Mutating a minibinder against Cellvibrio FagA

The target is the FagA protein from Cellvibrio, possibly just one domain of it: MQPQTNPVSHAELVHIRRKIRWGEEPDNSLLISRWLAQENQDLESTREELRQRYKTQFTLLMETIVDELVPAHWRCLCLDNIHRPLQSLKQISDSSQSEGQIRQLTRELAIQSYYVRHSLRF

The starting design is a 75-residue helical minibinder: GRRISLDEFERSLRRRFELLKEYLKRVPPDDPEEKRIRTSLFRKHRRRAFRRRGIPDARIDEMIEYLFRQLEAEQ

Predicted structure:
């Protein structure tokens, strides 16, 4: 693989995040996993940089999930994947503060899973 | 991002508030803290949903407060 990580890679991530936030390719079921793989290629990040990255990934997906004007099936795909940045946060947690943040995010996810499941079954 | 009109914002928020009211009916009566947490997260999630659509947090909060006051008056 030729690592083309330089200026085009950053601009491509911005573009991909826009596609995710607005559900621009709602049938592209692999977009989120590809995005996470591209974001997580960097092996030189500090633990705090990783924590911020995973929080940002969770937040982008959650912003999309809670936005009823985004197509419902795309919000479901986001919901199917949001555990991945949450699990990444759990794997690097090293303080009572980070554990408390993870508990809060987990509670937010449980609530939104209920709303999405409820709206889809009708 | 993708901006919306104030009319579209208000319709969306009212629809979501109706869902919140149904959700709150399922909270056991012996768990008032759960009701408080769900109300707090409703505000957080509405700000998060509308932030990039051009609706200021103050406008979101004002409408939410209005809806809760109407709910209290109905009870």
């Amino acid at each position: 693989m030729q690592p083309q990580t330089n200026p085009v890679s950053h601009a491509e991530l911005v573009h991909i995040r826009r596609k995710i936030r607005w559900g621009e390719e709602p049938d592209n079921s692999l977009l989120i996993s590809r995005w996470l793989a591209q974001e997580n290629q960097d092996l030189e990040s500090t633990r705090e940089e990783l924590r911020q990255r995973y929080k940002t990934q969770f937040t982008l997906l959650m912003e999309t999930i809670v936005d009823e004007l985004v197509p419902a099936h795309w919000r479901c795909l986001c919901l199917d994947n949001i555990h991945r940045p949450l699990q990444s946060l759990k794997q690097i947690s090293d303080s009572s503060q980070s554990e408390g943040q993870i508990r809060q995010l987990t509670r937010e996810l449980a609530i939104q899973s209920y709303y999405v499941r409820h709206s889809l079954r009708f | 991002g993708r901006r919306i009109s104030l009319d579209e914002f208000e319709r969306s928020l009212r629809r979501r508030f109706e869902l919140l009211k149904e959700y709150l009916k399922r909270v056991p009566p012996d768990d008032p803290e759960e009701k408080r947490i769900r109300t707090s997260l409703f505000r957080k999630h509405r700000r998060r949903a509308f932030r990039r659509r051009g609706i200021p947090d103050a406008r979101i909060d004002e409408m939410i407060e209005y809806l809760f006051r109407q709910l209290e008056a109905e009870q």

Binder helix 1 rests against target Y114 and Y115. Helix 2 runs from target R107 and E108, past M62, E63 and V66, to a patch formed by W22, D67 and L69. Much of this helix's contact comes from arginine and lysine, which pair with acidic groups while their long stems lie on the surface.

All structures and changes in binding here come from computation, not experiment. Each round mutates the current lead and is compared with it, and mutations carry forward only when the variant takes over. Every mutation is in the binder.

Round 1. E8L+R26M+K44R+R53T. E8 has no stable contact, R26 hydrogen-bonds to target Y114, K44 pairs with target E108, and R53 pairs with target D67 while lying on W22 and L69. The variant ranks far worse, with no reliable placement on the target. Threonine is probably too short to replace R53 and methionine lacks R26's polar tip, but the effects can't be separated.

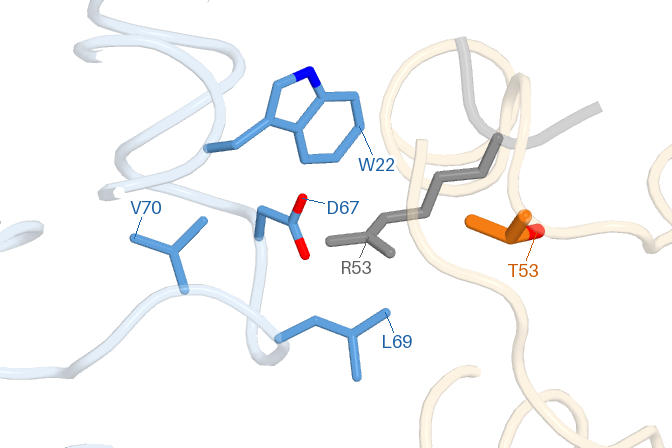
R53T near target W22, D67 and L69, with the old side chain in gray, the new one in orange and target residues in blue. The close-ups each come from a single predicted structure, whose polar contacts are dashed; the text goes by what most predictions agree on, which may be fewer bonds.

Round 2. E8D+L19H+I37Q+R52K. E8 is off the interface, L19 contacts target Y115, I37 contacts target R107, and R52 lies on target W22 and pairs with E63. The ranking is about the same. K52 keeps both interactions, suggesting that either long cation will do. Q37 adds a hydrogen bond to target R107, perhaps offsetting contacts that fade along helix 1.

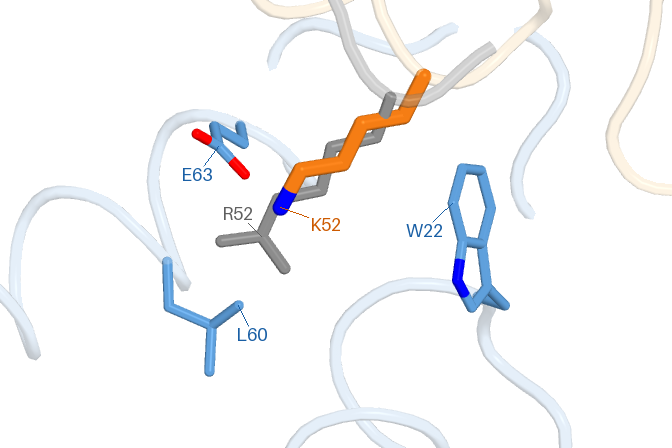
R52K beside target W22 and E63.

Round 3. L19A+H45Y. L19 leans on target Y115, while H45 sits centrally, touching target V66 and hydrogen-bonding to E108 and Q112. This pair is predicted to impair binding severely, and no dependable pose emerges. Tyrosine may put its polar group in the wrong place for histidine's partners, though L19A could also contribute.

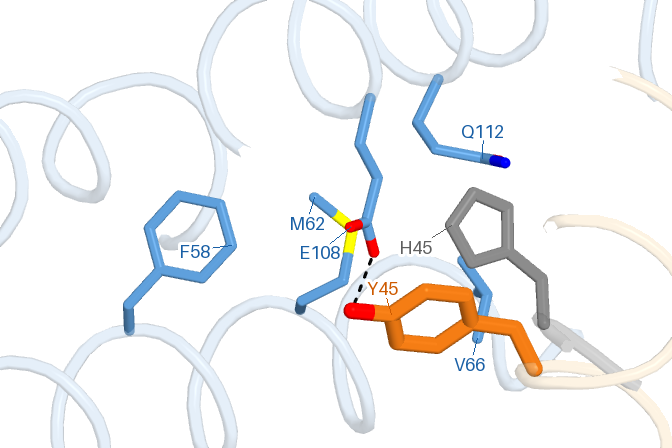
H45Y among target M62, V66, E108 and Q112.

Round 4. L19Y+K44R+R52A+R53I. L19 touches target Y115, and K44, R52 and R53 form salt bridges to target E108, E63 and D67, respectively. The result ranks far worse and can't be placed with confidence. A plausible cause is removing both arginines that cover target W22, along with their charge pairing.

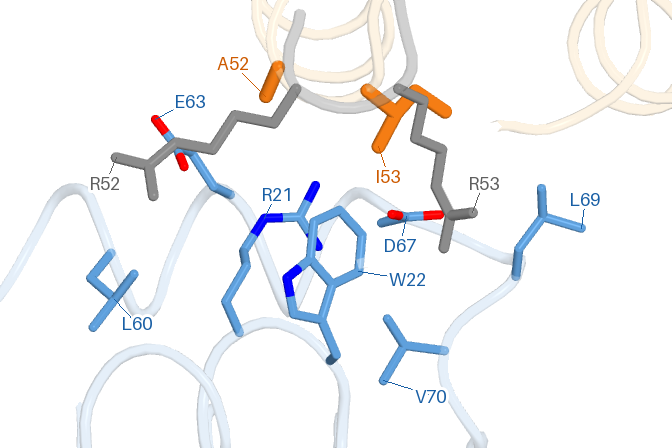
R53I+R52A near target W22, E63, D67 and L69, with the variant superimposed on the earlier design's pose.

Round 5. R26H+R38K+R52E. R26 bonds to target Y114, R38 only grazes target I111, and R52 pairs with target E63. Predicted binding is badly impaired, leaving no trustworthy pose. My first suspect is the charge reversal at 52, which would set one carboxylate against another.

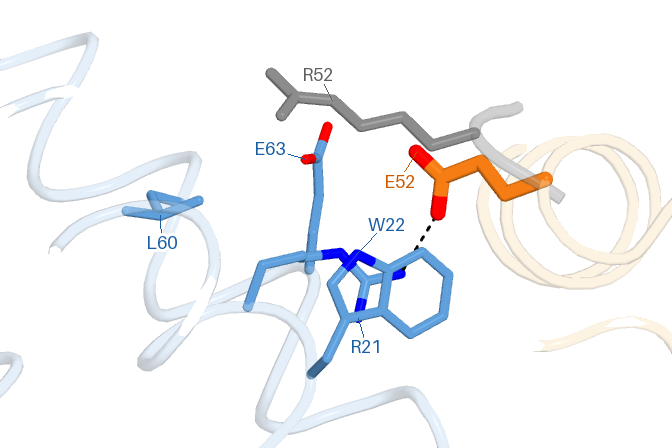
R52E near target R21, W22 and E63.

Round 6. L19D+I37L+K44G. The original residues contact target Y115, R107 and E108, in that order. This one ranks worse. The binder shifts, and although L37 reaches target I111 as well as R107, D19 leaves Y115 and G44 makes no lasting contact. Losing the lysine's salt bridge probably hurts, and glycine may also loosen helix 2.

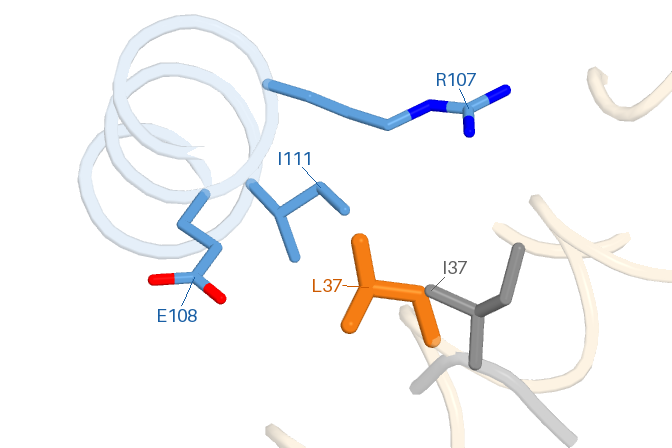
I37L beside target R107, E108 and I111.

Round 7. R46M+R53Y. R46 hydrogen-bonds to the backbone of target V66, and R53 spans target W22, D67 and L69. The design ranks far worse, without a credible pose. Methionine's side chain can't donate that hydrogen bond and tyrosine gives up the salt bridge to D67, so either might be responsible.

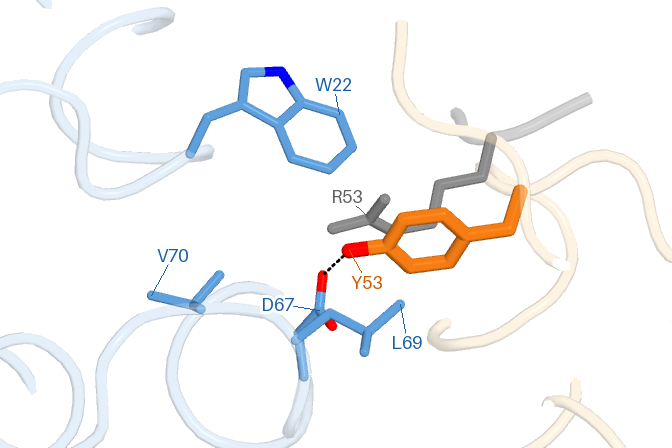
R53Y near target W22, D67 and L69.

Round 8. R26E+I37Y. R26 lies against target Y114 and hydrogen-bonds to it, while I37 rests on target R107. Together they are predicted to improve binding greatly, and this becomes the current lead. E26 bonds to target Y114 and H118 and forms a salt bridge with R121, so an acid seems to suit this basic corner. Y37 covers both target R107 and I111, as a broad ring can. Either or both may supply the gain.

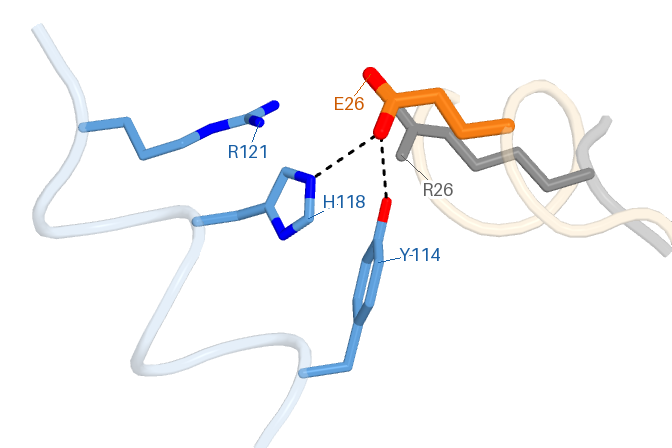
R26E with target Y114, H118 and R121.

Round 9. E22Q+H45W+R53Y. Binder E22 brushes target Y114, H45 touches target M62 and V66 and bonds to E108 and Q112, and R53 pairs with target D67. The combination ranks worse. W45 extends to target T59 and E63, keeping the bond to E108 but not Q112, and Y53 hydrogen-bonds to D67. Binder A49 loses touch with target V66 and D67, and R48 loses its salt bridge to E108, so the larger rings may disturb the fit between them.

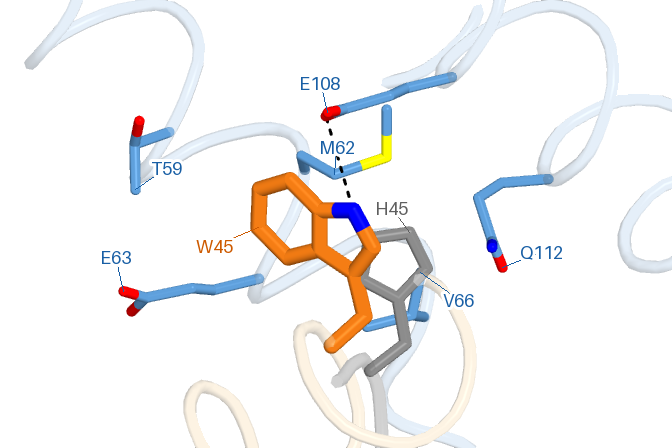
H45W among target T59, M62, E63, V66, E108 and Q112.

Round 10. V27H+H45W+A49V+R53Y. V27 contacts target Y114 and A49 contacts target V66 and D67, while H45 and R53 still bind target E108 and D67. This set ranks better and takes over as the current lead. W45 and Y53 sit much as in round 9, H27 stays on target Y114, V49 touches D67, and R48 pairs with E63. Valine may fill space that alanine leaves between the rings, but V27H and the absence of E22Q also distinguish the two rounds.

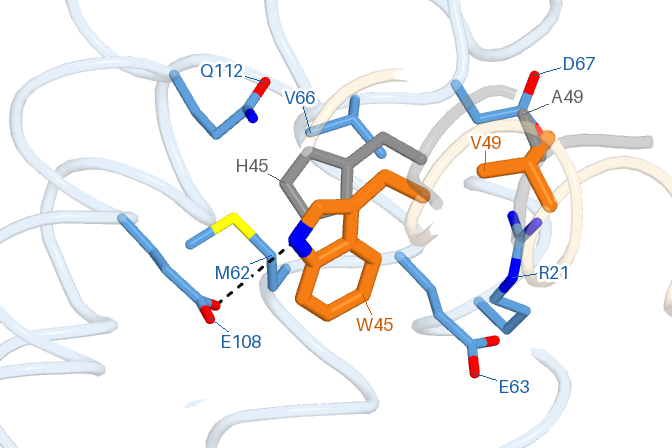
H45W+A49V near target M62, E63, V66, D67 and E108.

Round 11. E22Q+R69A. Binder E22 hardly reaches target Y114, and binder R69, on helix 3, has no regular partner. Predicted binding is essentially unchanged. Neither new residue engages the target, as fits peripheral positions. W45's hydrogen bond to target E108 drops out with no evident cost.

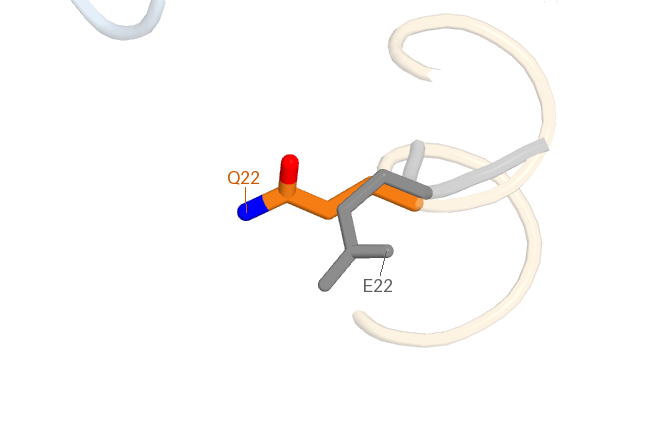
E22Q, with no target residue close enough to draw.

Round 12. K44R+W45D+R46F+Y53W. K44 and W45 both engage target E108, R46 bonds to the target V66 backbone, and Y53 bonds to target D67. The variant ranks far worse, and its placement is uncertain. Aspartate at 45 would swap a large ring for a negative charge between target E63 and E108, a likely problem, and phenylalanine can't replace R46's hydrogen bond.

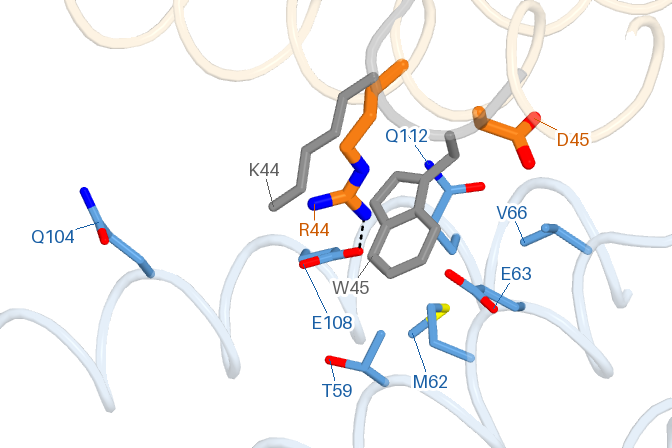
W45D+K44R near target M62, E63, V66 and E108.

Round 13. L19G+L20M. L19 rests on target Y115, which L20 only skims. There is no real change in rank. M20 now lies against that ring as G19 withdraws, and binder R16 lets go of target Q112 and Y115 while S12 and R15 pick up E68. This face of helix 1 appears able to trade contacts.

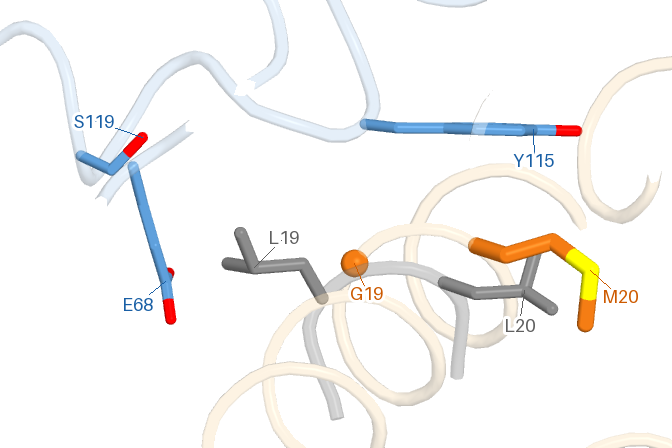
L19G+L20M near target E68, Y115 and S119.

Round 14. H27Y+E34A+L41S. H27 touches target Y114, E34 is marginally in reach of target R107, and L41 lies on target E108 and I111. The design ranks level with the current lead. Y27 and A34 make no consistent contact, but S41 keeps I111 and hydrogen-bonds to target E108 and Q112. Those bonds may compensate for the smaller side chain.

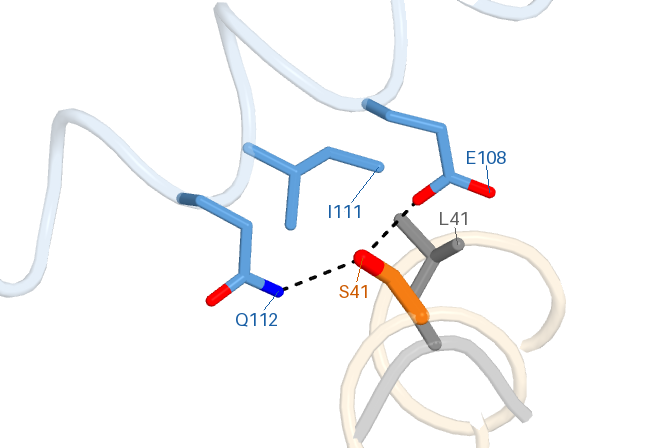
L41S beside target E108, I111 and Q112.

Round 15. W45K+R52Y. W45 covers target T59, M62, E63 and V66, and R52 lies on target W22 and pairs with E63. These are predicted to impair binding sharply. K45 pairs with target E108, but K44 loses that partner, and of the tryptophan's patch only V66 stays covered. Y52 keeps W22 without the salt bridge. Lost packing and lost charge pairing probably both count.

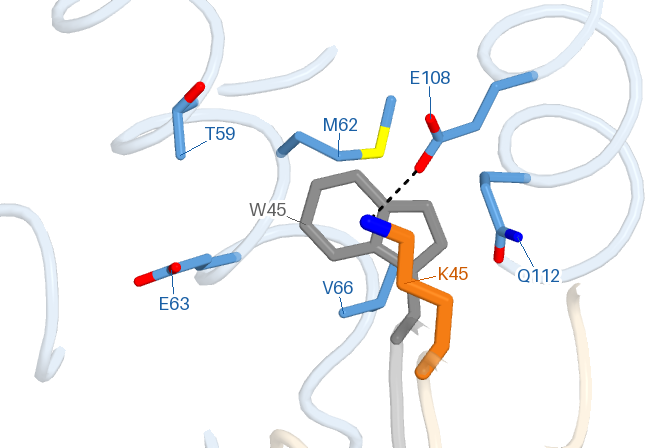
W45K among target T59, M62, E63, V66 and E108.

Round 16. R15Q+K44R+Y53L. R15 pairs with target E68, K44 pairs with target E108, and Y53 lies across target W22, D67 and L69. The result ranks far worse. R44 preserves its salt bridge, but Q15 all but leaves E68, and L53 reaches only W22. Leucine has neither tyrosine's length nor its hydroxyl, which may explain the drop along with the lost charge at 15.

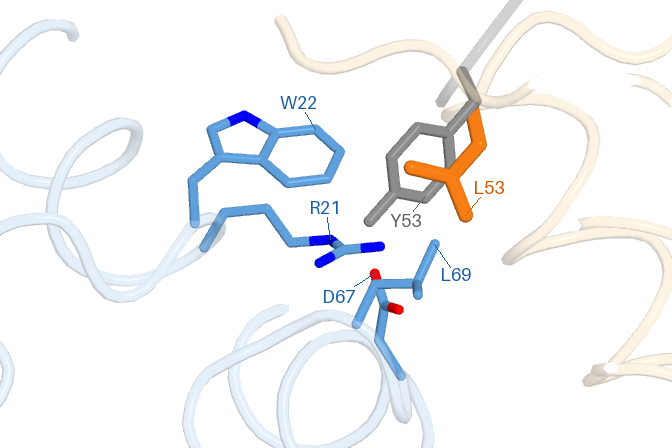
Y53L near target W22, D67 and L69.

Round 17. L19D+R46Q+R48I+Y53W. L19 contacts target Y115, R46 bonds to the target V66 backbone, R48 touches target T59 and pairs with E63, and Y53 covers target W22, D67 and L69. Again the ranking is far worse. D19 scarcely meets Y115, Q46 finds no stable partner, I48 can't pair with E63, and W53 keeps D67 and L69 but leaves W22. The damage may well be cumulative.

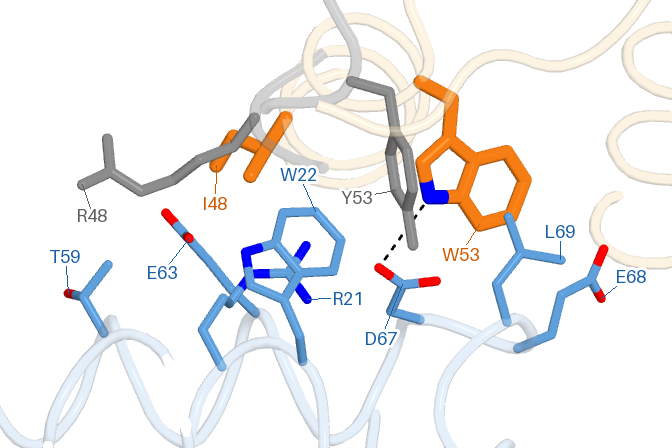
Y53W+R48I near target W22, T59, E63, D67 and L69.

Round 18. R38W+W45S. R38 is at the fringe of target I111, and W45 fills the patch around target M62. The pair is predicted to impair binding heavily. W38 gains contact with target I111 and Y115, but S45 merely grazes Q112. Extra packing at 38 apparently can't make up for emptying the central site.

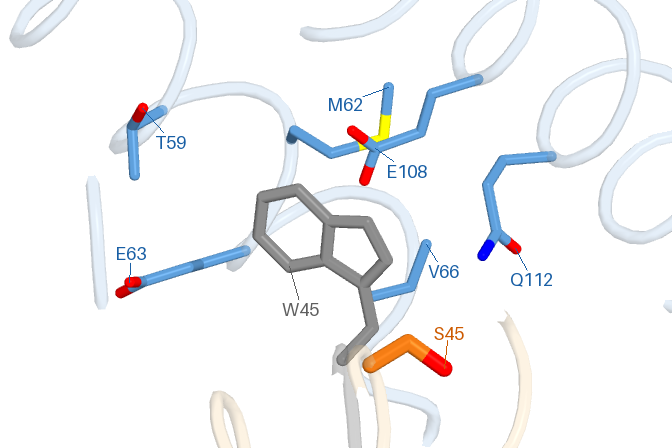
W45S among target T59, M62, E63, V66, E108 and Q112.

Round 19. R16A+L19G+R46Q. R16 pairs with target E68, bonds to Q112 and, like L19, touches Y115, while R46 bonds to the target V66 backbone. This variant ranks better and becomes the current lead. Q46 keeps the backbone bond here, unlike in round 17. A16 and G19 make little contact, but binder S12 meets target L69, and R15 lies on E68 and makes a backbone hydrogen bond with H118. Smaller side chains may let helix 1 settle closer, though no mutation can be credited alone.

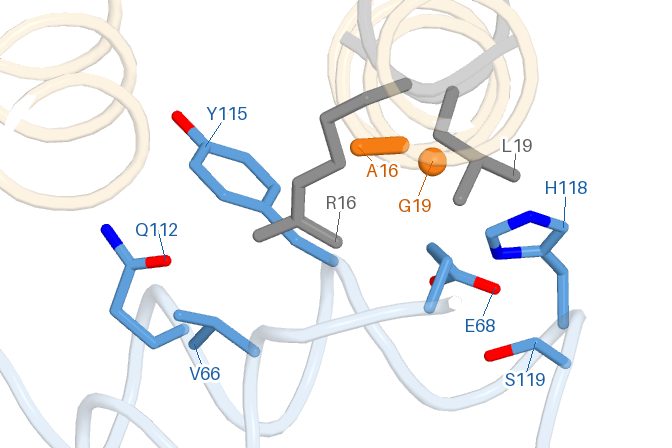
R16A+L19G near target E68, Q112, Y115 and H118.

The best design overall is the one from round 19, which ranks far better than the start and has a confidently predicted interface. It carries R16A+L19G+R26E+V27H+I37Y+H45W+R46Q+A49V+R53Y: GRRISLDEFERSLRRAFEGLKEYLKEHPPDDPEEKRYRTSLFRKWQRRVFRRYGIPDARIDEMIEYLFRQLEAEQ

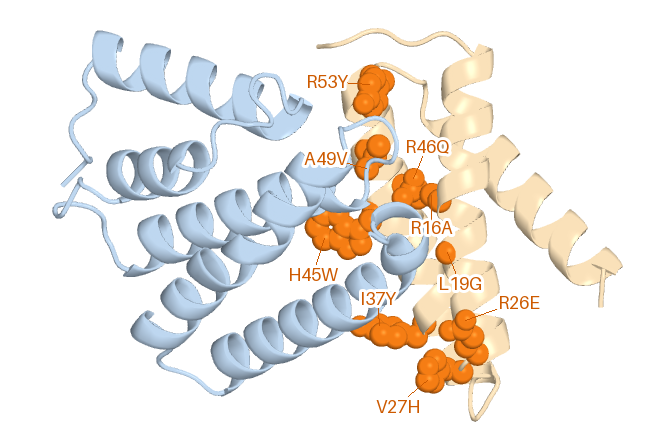
The final complex, with the target in pale blue, the binder in pale orange and side chains that differ from the start as orange spheres.

So what does this target want? Mutations always came in groups, so single-position preferences are inferences. The predictions favor a helix 2 with tryptophan at 45 over target F58, T59, M62 and E63, and tyrosine at 53 across target W22 and L69, bonding to D67. These rings help in the company of V49 and H27, and rank worse in round 9 without them. Around them, the favored pattern is lysine at 44 for target E108, long cations at 48 and 52 for target E63, and a hydrogen-bond donor at 46 for the target V66 backbone.

The largest predicted gain pairs tyrosine at 37, over target R107 and I111, with glutamate at 26, near target Y114, H118 and R121. Helix 1 also uses R15 against target E68 and L20 and Y23 against target Y115, and accepts small residues at 16 and 19.

The predictions argue against small or charged replacements for W45, non-cationic residues at 52, threonine, isoleucine, leucine or tryptophan at 53, nonpolar residues at 46, and aspartate at 19. Even the conservative K44R appears only in much poorer variants, although its companions may be to blame.